# Stepwise edits to a minibinder against RNA polymerase subunit sigma-24

The target is RNA polymerase subunit sigma-24 from Lewinellaceae.

Target sequence: MAATSSPENLPPPPSLSDAALAQEINAGNERLLGELYNRYAGKIYYKCLGMMKDAGVAQDMAHDVFIKVSLNLHRYQGTADLSFWIYAITYNHCIAQLKKDKRLRFGPIDENADREDEGDIELEAKVISDLRLTQLKRVLQQLRPDEAILLTMRYQDGMSVKQIAAILKLGESAVKMRLKRGRSHLAKLMNDLDDE

Starting binder sequence: NKIEEVEKAIDIVYDIIIIYLRPAKEVRKKYEKNKDDDDDDDDDDDDKELKAIFKELYKILRALFAILFALQALLEKLEKQ

In silico complex, binder last:
């Protein structure tokens, strides 16, 4: 027996995966750029806003990023998630502007006492993605820009240490050390929220 | 009804973006092709024209995305009442 002809009440998942969406756009179905924009425009804008700290500048940067995405989507090879590819463009664009404006520097980092960190970074990403998202957003605003960028790239965006190192032009071990320090600082700030 | 009018405007802006995006891609492809040519004196009238055309298309695209952003913000405001 045929199901009711139209169960329109389903939440509308994207009708295509990101990879399939990119593939269709590149095959000539350019109307699907609107769907790509709908998926990513807000995410790109808020990443730009978090880095640039100015809504007008963030708007301009987000427009540039989406134009770059649209013009270069044919170069996306599908070997990594489309989100990683788009966010790399976003971070590259905004970091270049921050460095031009002399608002971002990754200075030397003092060696900490070595703490056990057997590369269980995925477990820590799950902690950061906890249900307390509003509190997490507030805490991220209290971090230094370099800490917040690193933690966002690693744990919100799921980038590897290697990808982060390439984008930030840092050594991988420097990225690992800065992530470890940032995790500790984030943990301290999250604990302090219970004193509200 | 205002929500429907803004949604229609958003669709129109997407269509216009595609109209300008296509030639922007084609002009940039011609850049990349000409750059591979060893006759690199790049004369110049063609390259200058291609660069000027791309620059104007980029300005149009940037304005269209600014309009799109404004329409999306308006839609969000209307949906909140």
């Amino acid at each position: 027996m045929a199901a009711t002809s139209s169960p329109e009440n389903l939440p509308p998942p994207p009708s295509l995966s990101d990879a399939a969406l990119a593939q269709e756009i590149n095959a000539g179905n350019e109307r699907l750029l609107g769907e790509l924009y709908n998926r990513y425009a807000g995410k790109i804008y808020y990443k730009c806003l978090g880095m640039m700290k100015d809504a007008g500048v963030a708007q301009d940067m987000a427009h540039d990023v989406f134009i770059k995405v649209s013009l270069n989507l044919h170069r996306y090879q599908g070997t990594a998630d489309l989100s990683f590819w788009i966010y790399a463009i976003t971070y590259n664009h905004c970091i270049a502007q921050l460095k031009k404006d002399k608002r971002l520097r990754f200075g030397p980092i003092d060696e900490n006492a070595d703490r056990e960190d057997e590369g269980d970074i995925e477990l820590e990403a799950k902690v950061i993605s906890d249900l307390r998202l509003t509190q997490l957003k507030r805490v991220l605003q209290q971090l230094r820009p370099d800490e917040a960028i690193l933690l966002t790239m690693r744990y919100q965006d799921g980038m590897s240490v290697k990808q982060i190192a390439a984008i930030l032009k840092l050594g991988e071990s420097a990225v690992k050390m800065r992530l470890k320090r940032g995790r500790s600082h984030l943990a301290k700030l999250m604990n302090d929220l219970d004193d509200e | 009804n205002k929500i429907e009018e803004v949604e229609k405007a958003i669709d129109i802006v997407y269509d216009i973006i595609i109209i300008y995006l296509r030639p922007a891609k084609e002009v940039r492809k011609k850049y990349e092709k000409n750059k591979d040519d060893d006759d690199d004196d790049d004369d110049d009238d063609d390259d200058k024209e291609l660069k000027a055309i791309f620059k104007e298309l980029y300005k149009i695209l940037r304005a269209l995305f600014a309009i799109l952003f404004a329409l999306q913000a308006l839609l969000e405001k209307l949906e909140k009442q």

All structures and binding outcomes described here are model predictions, not measurements.

## Step 1: F65D

F65, in binder helix 2, packs against target Y37, H63, F66 and I67. For this binder, F65D is predicted to hinder binding severely. The variant has no reliable pose, probably because a short, charged side chain cannot replace a ring on this largely nonpolar surface. The parent sequence, meaning the best design so far, remains the starting one.

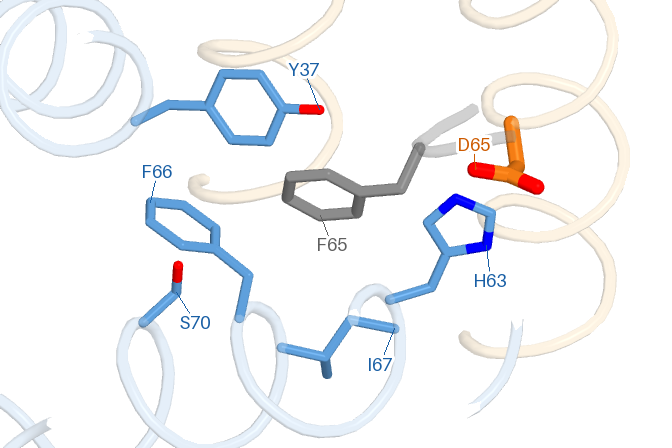
F65D, laid onto the parent's pose, with the old side chain in gray, the new one in orange and target Y37, H63, F66, I67 and S70 in blue. The close-ups each come from a single predicted structure, whose polar contacts are dashed; some don't hold up in repeat predictions, and the text doesn't count them.

## Step 2: F54N

Binder F54, in helix 2, rests against target L71. The F54N variant is predicted to roughly match the parent sequence and is not kept. N54 makes no lasting contact, and binder L21 and R22 lose some packing, while binder D46 gains polar contacts with target K68 and H93. These changes may offset one another.

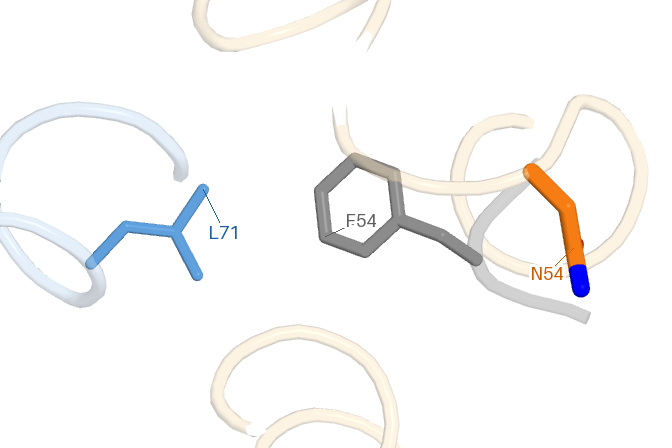
F54N beside target L71.

## Step 3: K25Q

K25, in binder helix 1, forms a salt bridge with target E30. Following K25Q, the complex shows impaired predicted binding, and the edit is dropped. No dependable pose emerges. Losing a positive charge beside E30 may contribute, although there are no contacts to confirm this.

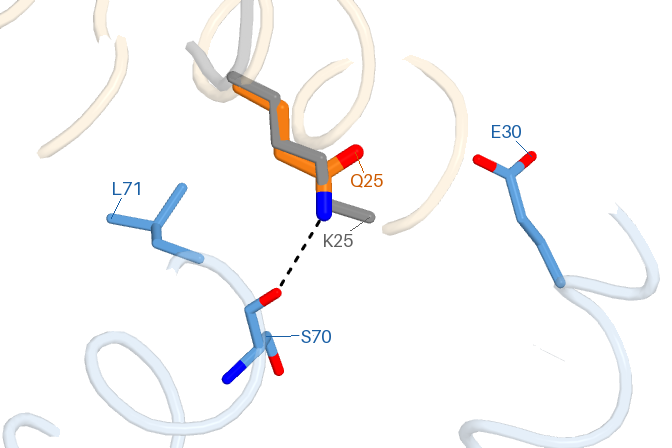
K25Q with target E30, S70 and L71.

## Step 4: R28Q

Binder R28, in helix 1, packs against target L71 and hydrogen-bonds to its backbone and to N72, while lying near the like-charged target R75. R28Q is predicted to help binding and joins the parent sequence. Q28 only grazes L71 and N72, and binder Y14 loses a hydrogen bond to target N38. Relief of repulsion from R75 plausibly outweighs the lost contacts.

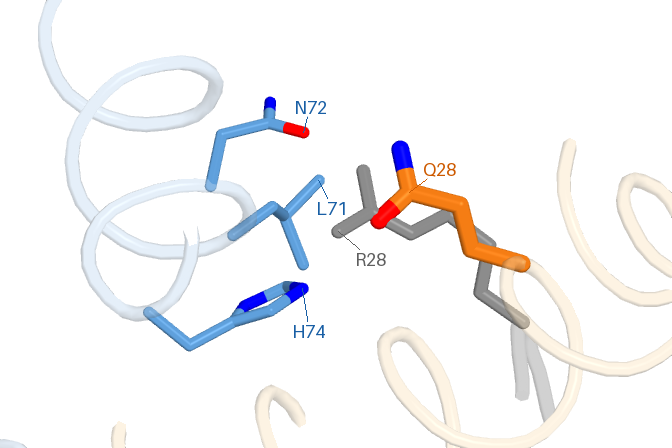
R28Q with target L71, N72 and H74.

## Step 5: E32D

Binder E32, in helix 1, forms a salt bridge with target R75. Against the parent sequence, E32D is computed to perform about equally and is not adopted. D32 keeps the bridge, suggesting that either acidic side chain can reach the arginine.

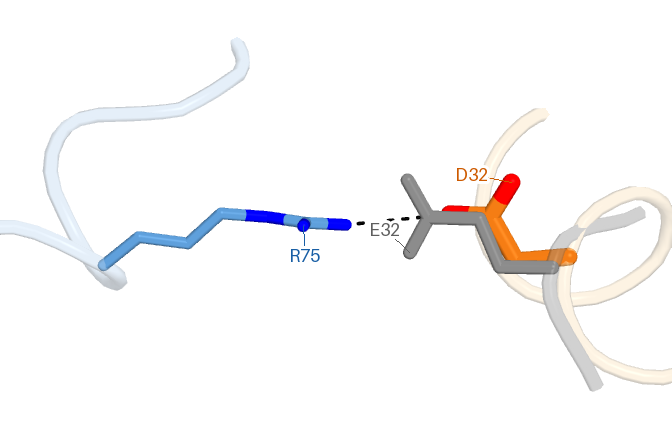
E32D beside target R75.

## Step 6: D15S, L21R, A24E and E32Q

In binder helix 1, D15 and E32 pair with target R31 and R75, respectively. L21 packs against target S70 and L71, and A24 lightly brushes L71. Following these four edits, the complex shows greatly impaired predicted binding, and the set is discarded. The model cannot place the variant with confidence. Removing two acidic partners and putting charges beside the nonpolar L71 could each be costly, but their effects cannot be separated.

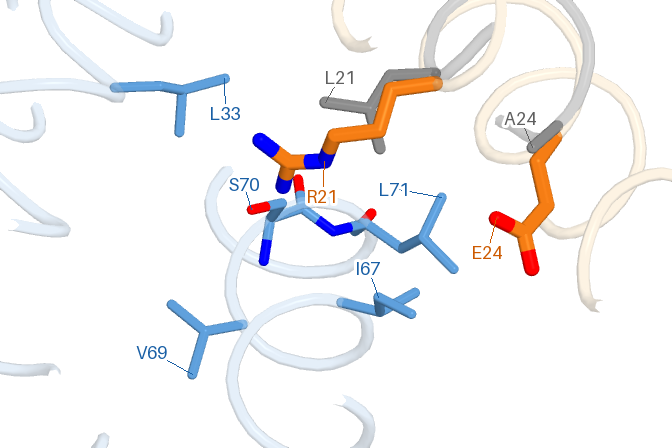
L21R and A24E, laid onto the parent's pose, with target L33, I67, V69, S70 and L71.

## Step 7: F65Y

This step returns to binder F65 and its contacts with target Y37, H63, F66 and I67. F65Y is predicted to hinder binding, so phenylalanine stays. Y65 preserves the packing and adds a hydrogen bond to target S70, so the contacts alone do not explain the decline. Stripping water from the hydroxyl may cost more than the new bond returns.

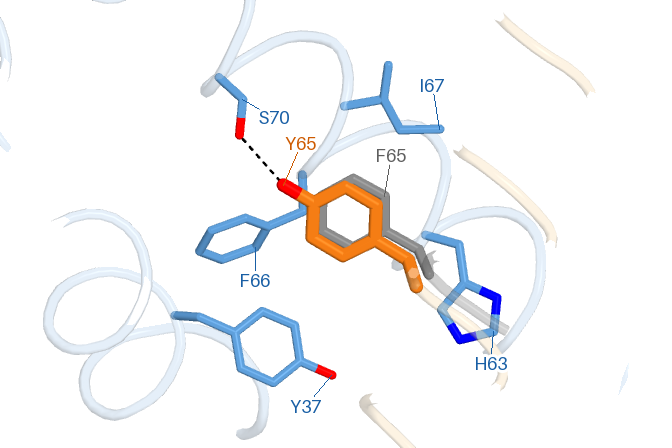
F65Y with target Y37, H63, F66, I67 and S70.

## Step 8: A24V, K25R, Y58D and Q72E

In binder helix 1, A24 skims target L71, while K25 packs against it and pairs with target E30. In helix 2, Y58 contacts target I67 and hydrogen-bonds to D64, and Q72 contacts target Y37 and hydrogen-bonds to N38. This set is predicted to underperform the parent sequence by a wide margin and is not kept. No reliable pose is found. An aspartate at position 58 might be repelled by target D64, but no single edit can be blamed.

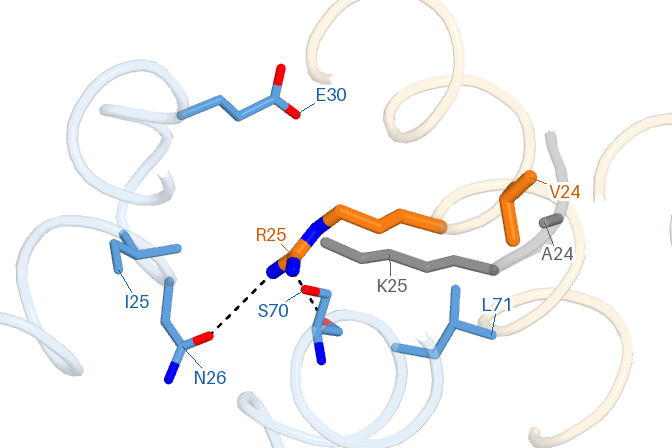
K25R and A24V with target I25, N26, E30, S70 and L71.

## Step 9: R22Q, E32D, F65N and L68M

Binder R22 and E32 form salt bridges with target E30 and R75, respectively. Binder F65 covers target Y37, H63, F66 and I67, and L68 also leans on Y37. With these edits, the complex shows far poorer predicted binding, and the parent sequence stands. The pose is again uncertain. E32D was neutral alone, and the earlier results at position 65 make F65N a likely contributor, though it is not tested separately.

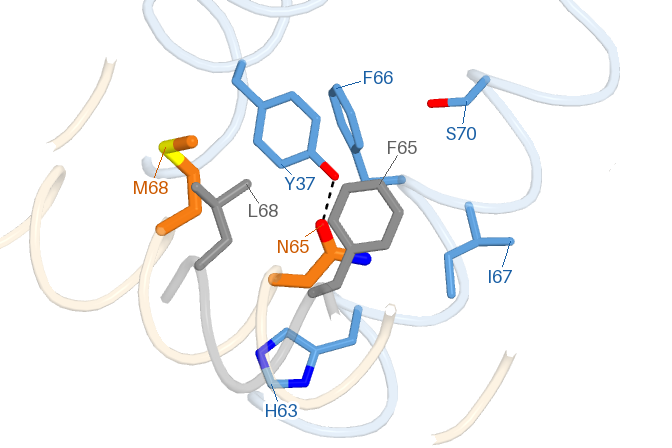
F65N and L68M with target Y37, H63, F66, I67 and S70.

## Step 10: Y14A

Binder Y14, in helix 1, lies against target G34. For this binder, Y14A is expected to hinder binding and is dropped. A14 has no persistent contact, and binder R22 stops packing against target E30. Alanine may be too short for this site, although it is unclear which loss matters.

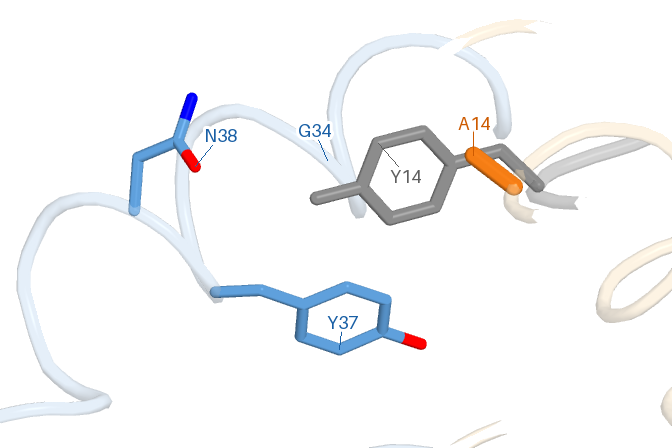
Y14A with target G34, Y37 and N38.

## Step 11: F69W

Binder F69, in helix 2, packs against target Q59. The F69W variant is predicted to outperform the parent sequence substantially and replaces it. W69 contacts target A41, Y45, Q59 and H63, so the larger indole probably fills space that phenylalanine leaves open. Binder R62 also gains a salt bridge with target D60 and packing against I67. The bridge from binder K25 to target E30 disappears, suggesting that it is dispensable here.

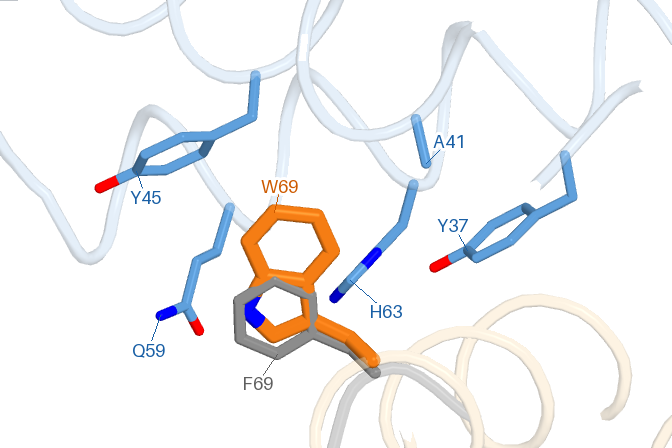
F69W with target Y37, A41, Y45, Q59 and H63.

## Step 12: I18F

Binder I18, in helix 1, sits against target E30. Following I18F, the complex shows impaired predicted binding, so isoleucine is retained. F18 extends to target R31 and L33, and binder D11 gains a salt bridge with R31. However, binder Y14 loses its hydrogen bond to the target G34 backbone and its packing against Y37. The bulky ring may displace its neighbor.

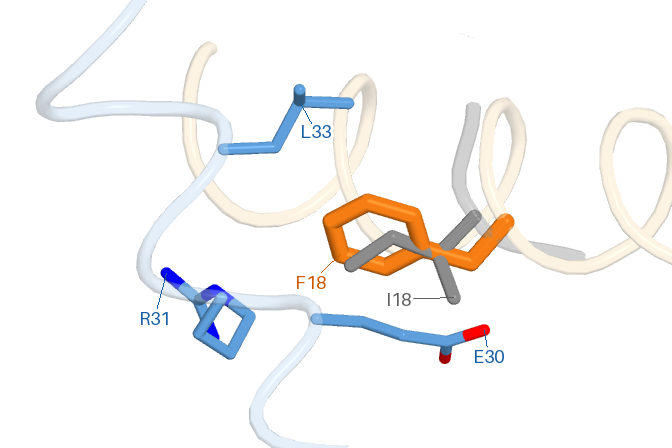
I18F with target E30, R31 and L33.

## Step 13: F65W

Binder F65 still contacts target Y37, H63, F66 and I67. F65W is predicted to hinder binding strongly and is not carried forward. W65 loses H63, and binder Y14 loses target Y37, although binder D11 and K25 gain salt bridges with target R31 and E30. Together with the other replacements, this suggests a snug site suited to the size and nonpolar character of phenylalanine.

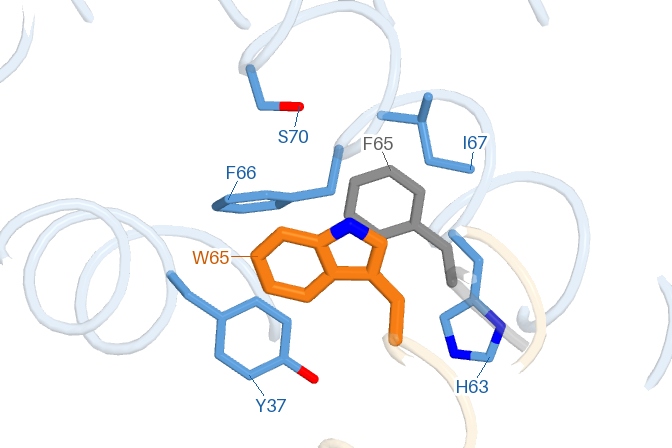
F65W with target Y37, H63, F66, I67 and S70.

## Step 14: I18L

Binder I18, which touches target E30, is edited again. In predicted binding, I18L roughly matches the parent sequence, which is retained. L18 packs against target E30 and R31, and binder K25 regains its bridge to E30. An aliphatic side chain of the same size seems to fit without the disturbance seen with phenylalanine.

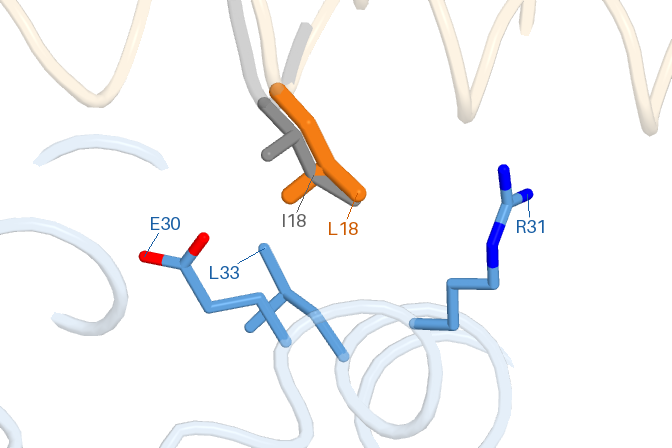
I18L with target E30, R31 and L33.

## Step 15: Y14W, D43Q, Y58H and Q72R

Binder Y14 packs against target G34 and Y37 and hydrogen-bonds to the G34 backbone. In helix 2, D43 has no regular contact, Y58 touches target I67 and hydrogen-bonds to D64, and Q72 hydrogen-bonds to target N38. Following these edits, the complex shows improved predicted binding, and all four enter the parent sequence.

W14 spreads across target R31, L33, G34 and Y37. H58 keeps only the I67 contact, R72 packs against Y37, and Q43 remains unengaged. Binder D11 gains a salt bridge with target R31 and Q28 a hydrogen bond to target N72, while binder R62 loses its D60 bridge and some packing. Broader nonpolar coverage may help, but the gain belongs to the set as a whole.

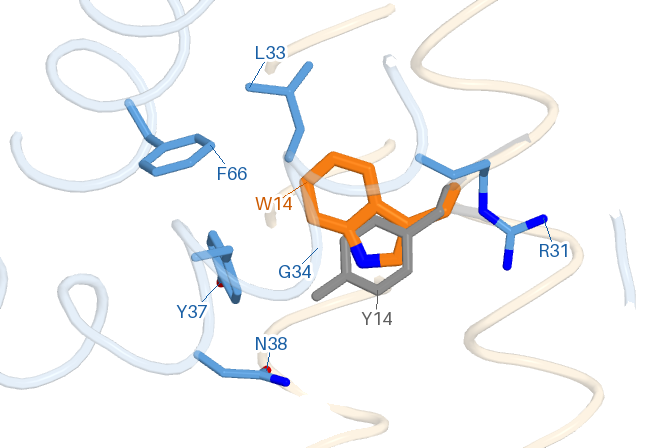
Y14W with target R31, L33, G34, Y37, N38 and F66.

## Step 16: W14Q

Binder W14 covers target R31, L33, G34 and Y37. For this binder, W14Q is predicted to be essentially binding-neutral, and tryptophan stays. Q14 merely grazes G34, while binder W69 trades target Q59 for G42. The contacts do not explain this tolerance, which argues against crediting tryptophan alone for the previous gain.

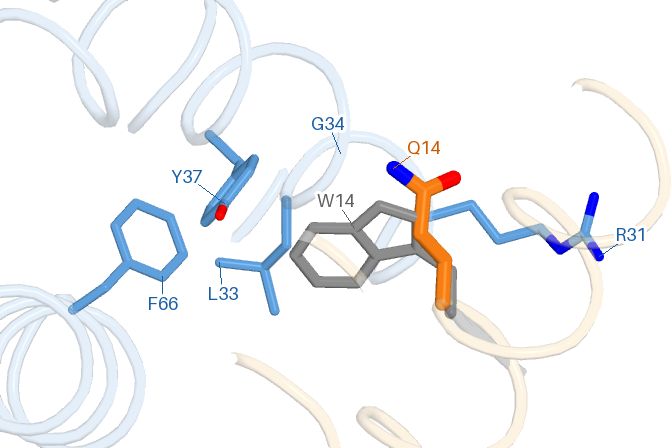
W14Q with target R31, L33, G34, Y37 and F66.

## Step 17: K29A

Binder K29, in helix 1, makes no sustained contact with the target. The K29A variant is computed to perform about as well as the parent sequence and is not adopted. A29 is likewise unengaged, which probably explains the result, although binder W14 loses its contact with target R31.

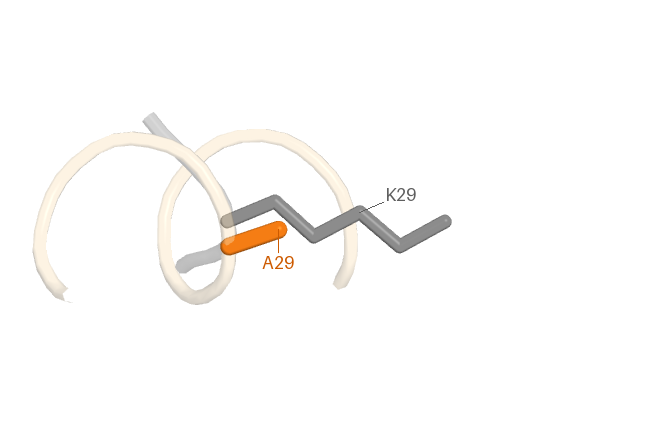
K29A, with no target residue close enough to be drawn.

## The resulting design and what the predictions favor

The best design comes from step 15 and carries Y14W, R28Q, D43Q, Y58H, F69W and Q72R. It has a confidently modelled interface and is predicted to bind far better than the starting design.

Final binder sequence: NKIEEVEKAIDIVWDIIIIYLRPAKEVQKKYEKNKDDDDDDDQDDDDKELKAIFKELHKILRALFAILWALRALLEKLEKQ

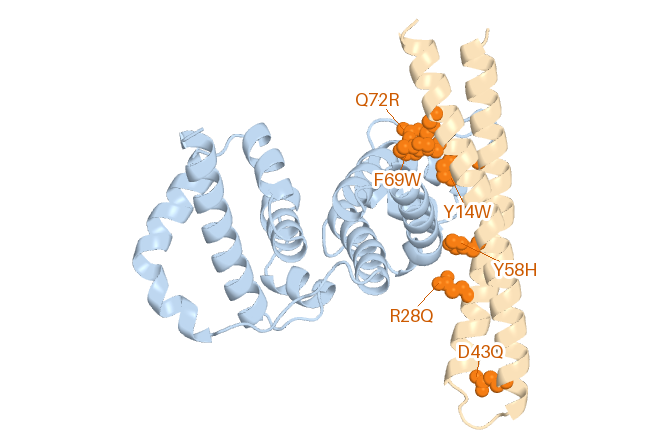
The whole final complex, with the target in pale blue, the binder in pale orange and side chains that differ from the start as orange spheres.

The predictions favor an aromatic core on binder helix 2, with phenylalanine at 65 against target Y37, H63, F66 and I67, and tryptophan at 69 against target A41, Y45, Q59 and H63. Binder L21, H58, L61, L68 and R72 add packing around target L71, I67 and Y37, though none is tested alone. Position 18 suits isoleucine or leucine. Position 14 accepts tryptophan or glutamine, while 29 and 54 tolerate the replacements tried.

Around this core, the modelled interface pairs opposite charges: binder D11 and D15 with target R31, binder R22 with target E30, binder R62 with target D64, and either acid at binder 32 with target R75. Near R75, neutral glutamine is preferred to arginine at binder 28.

The predictions disfavor every tested replacement of binder F65, as well as phenylalanine at 18, alanine at 14 and, at least in the starting design, glutamine at 25. They also caution against counting on extra hydrogen bonds or salt bridges, which appear in several variants modelled to bind less well.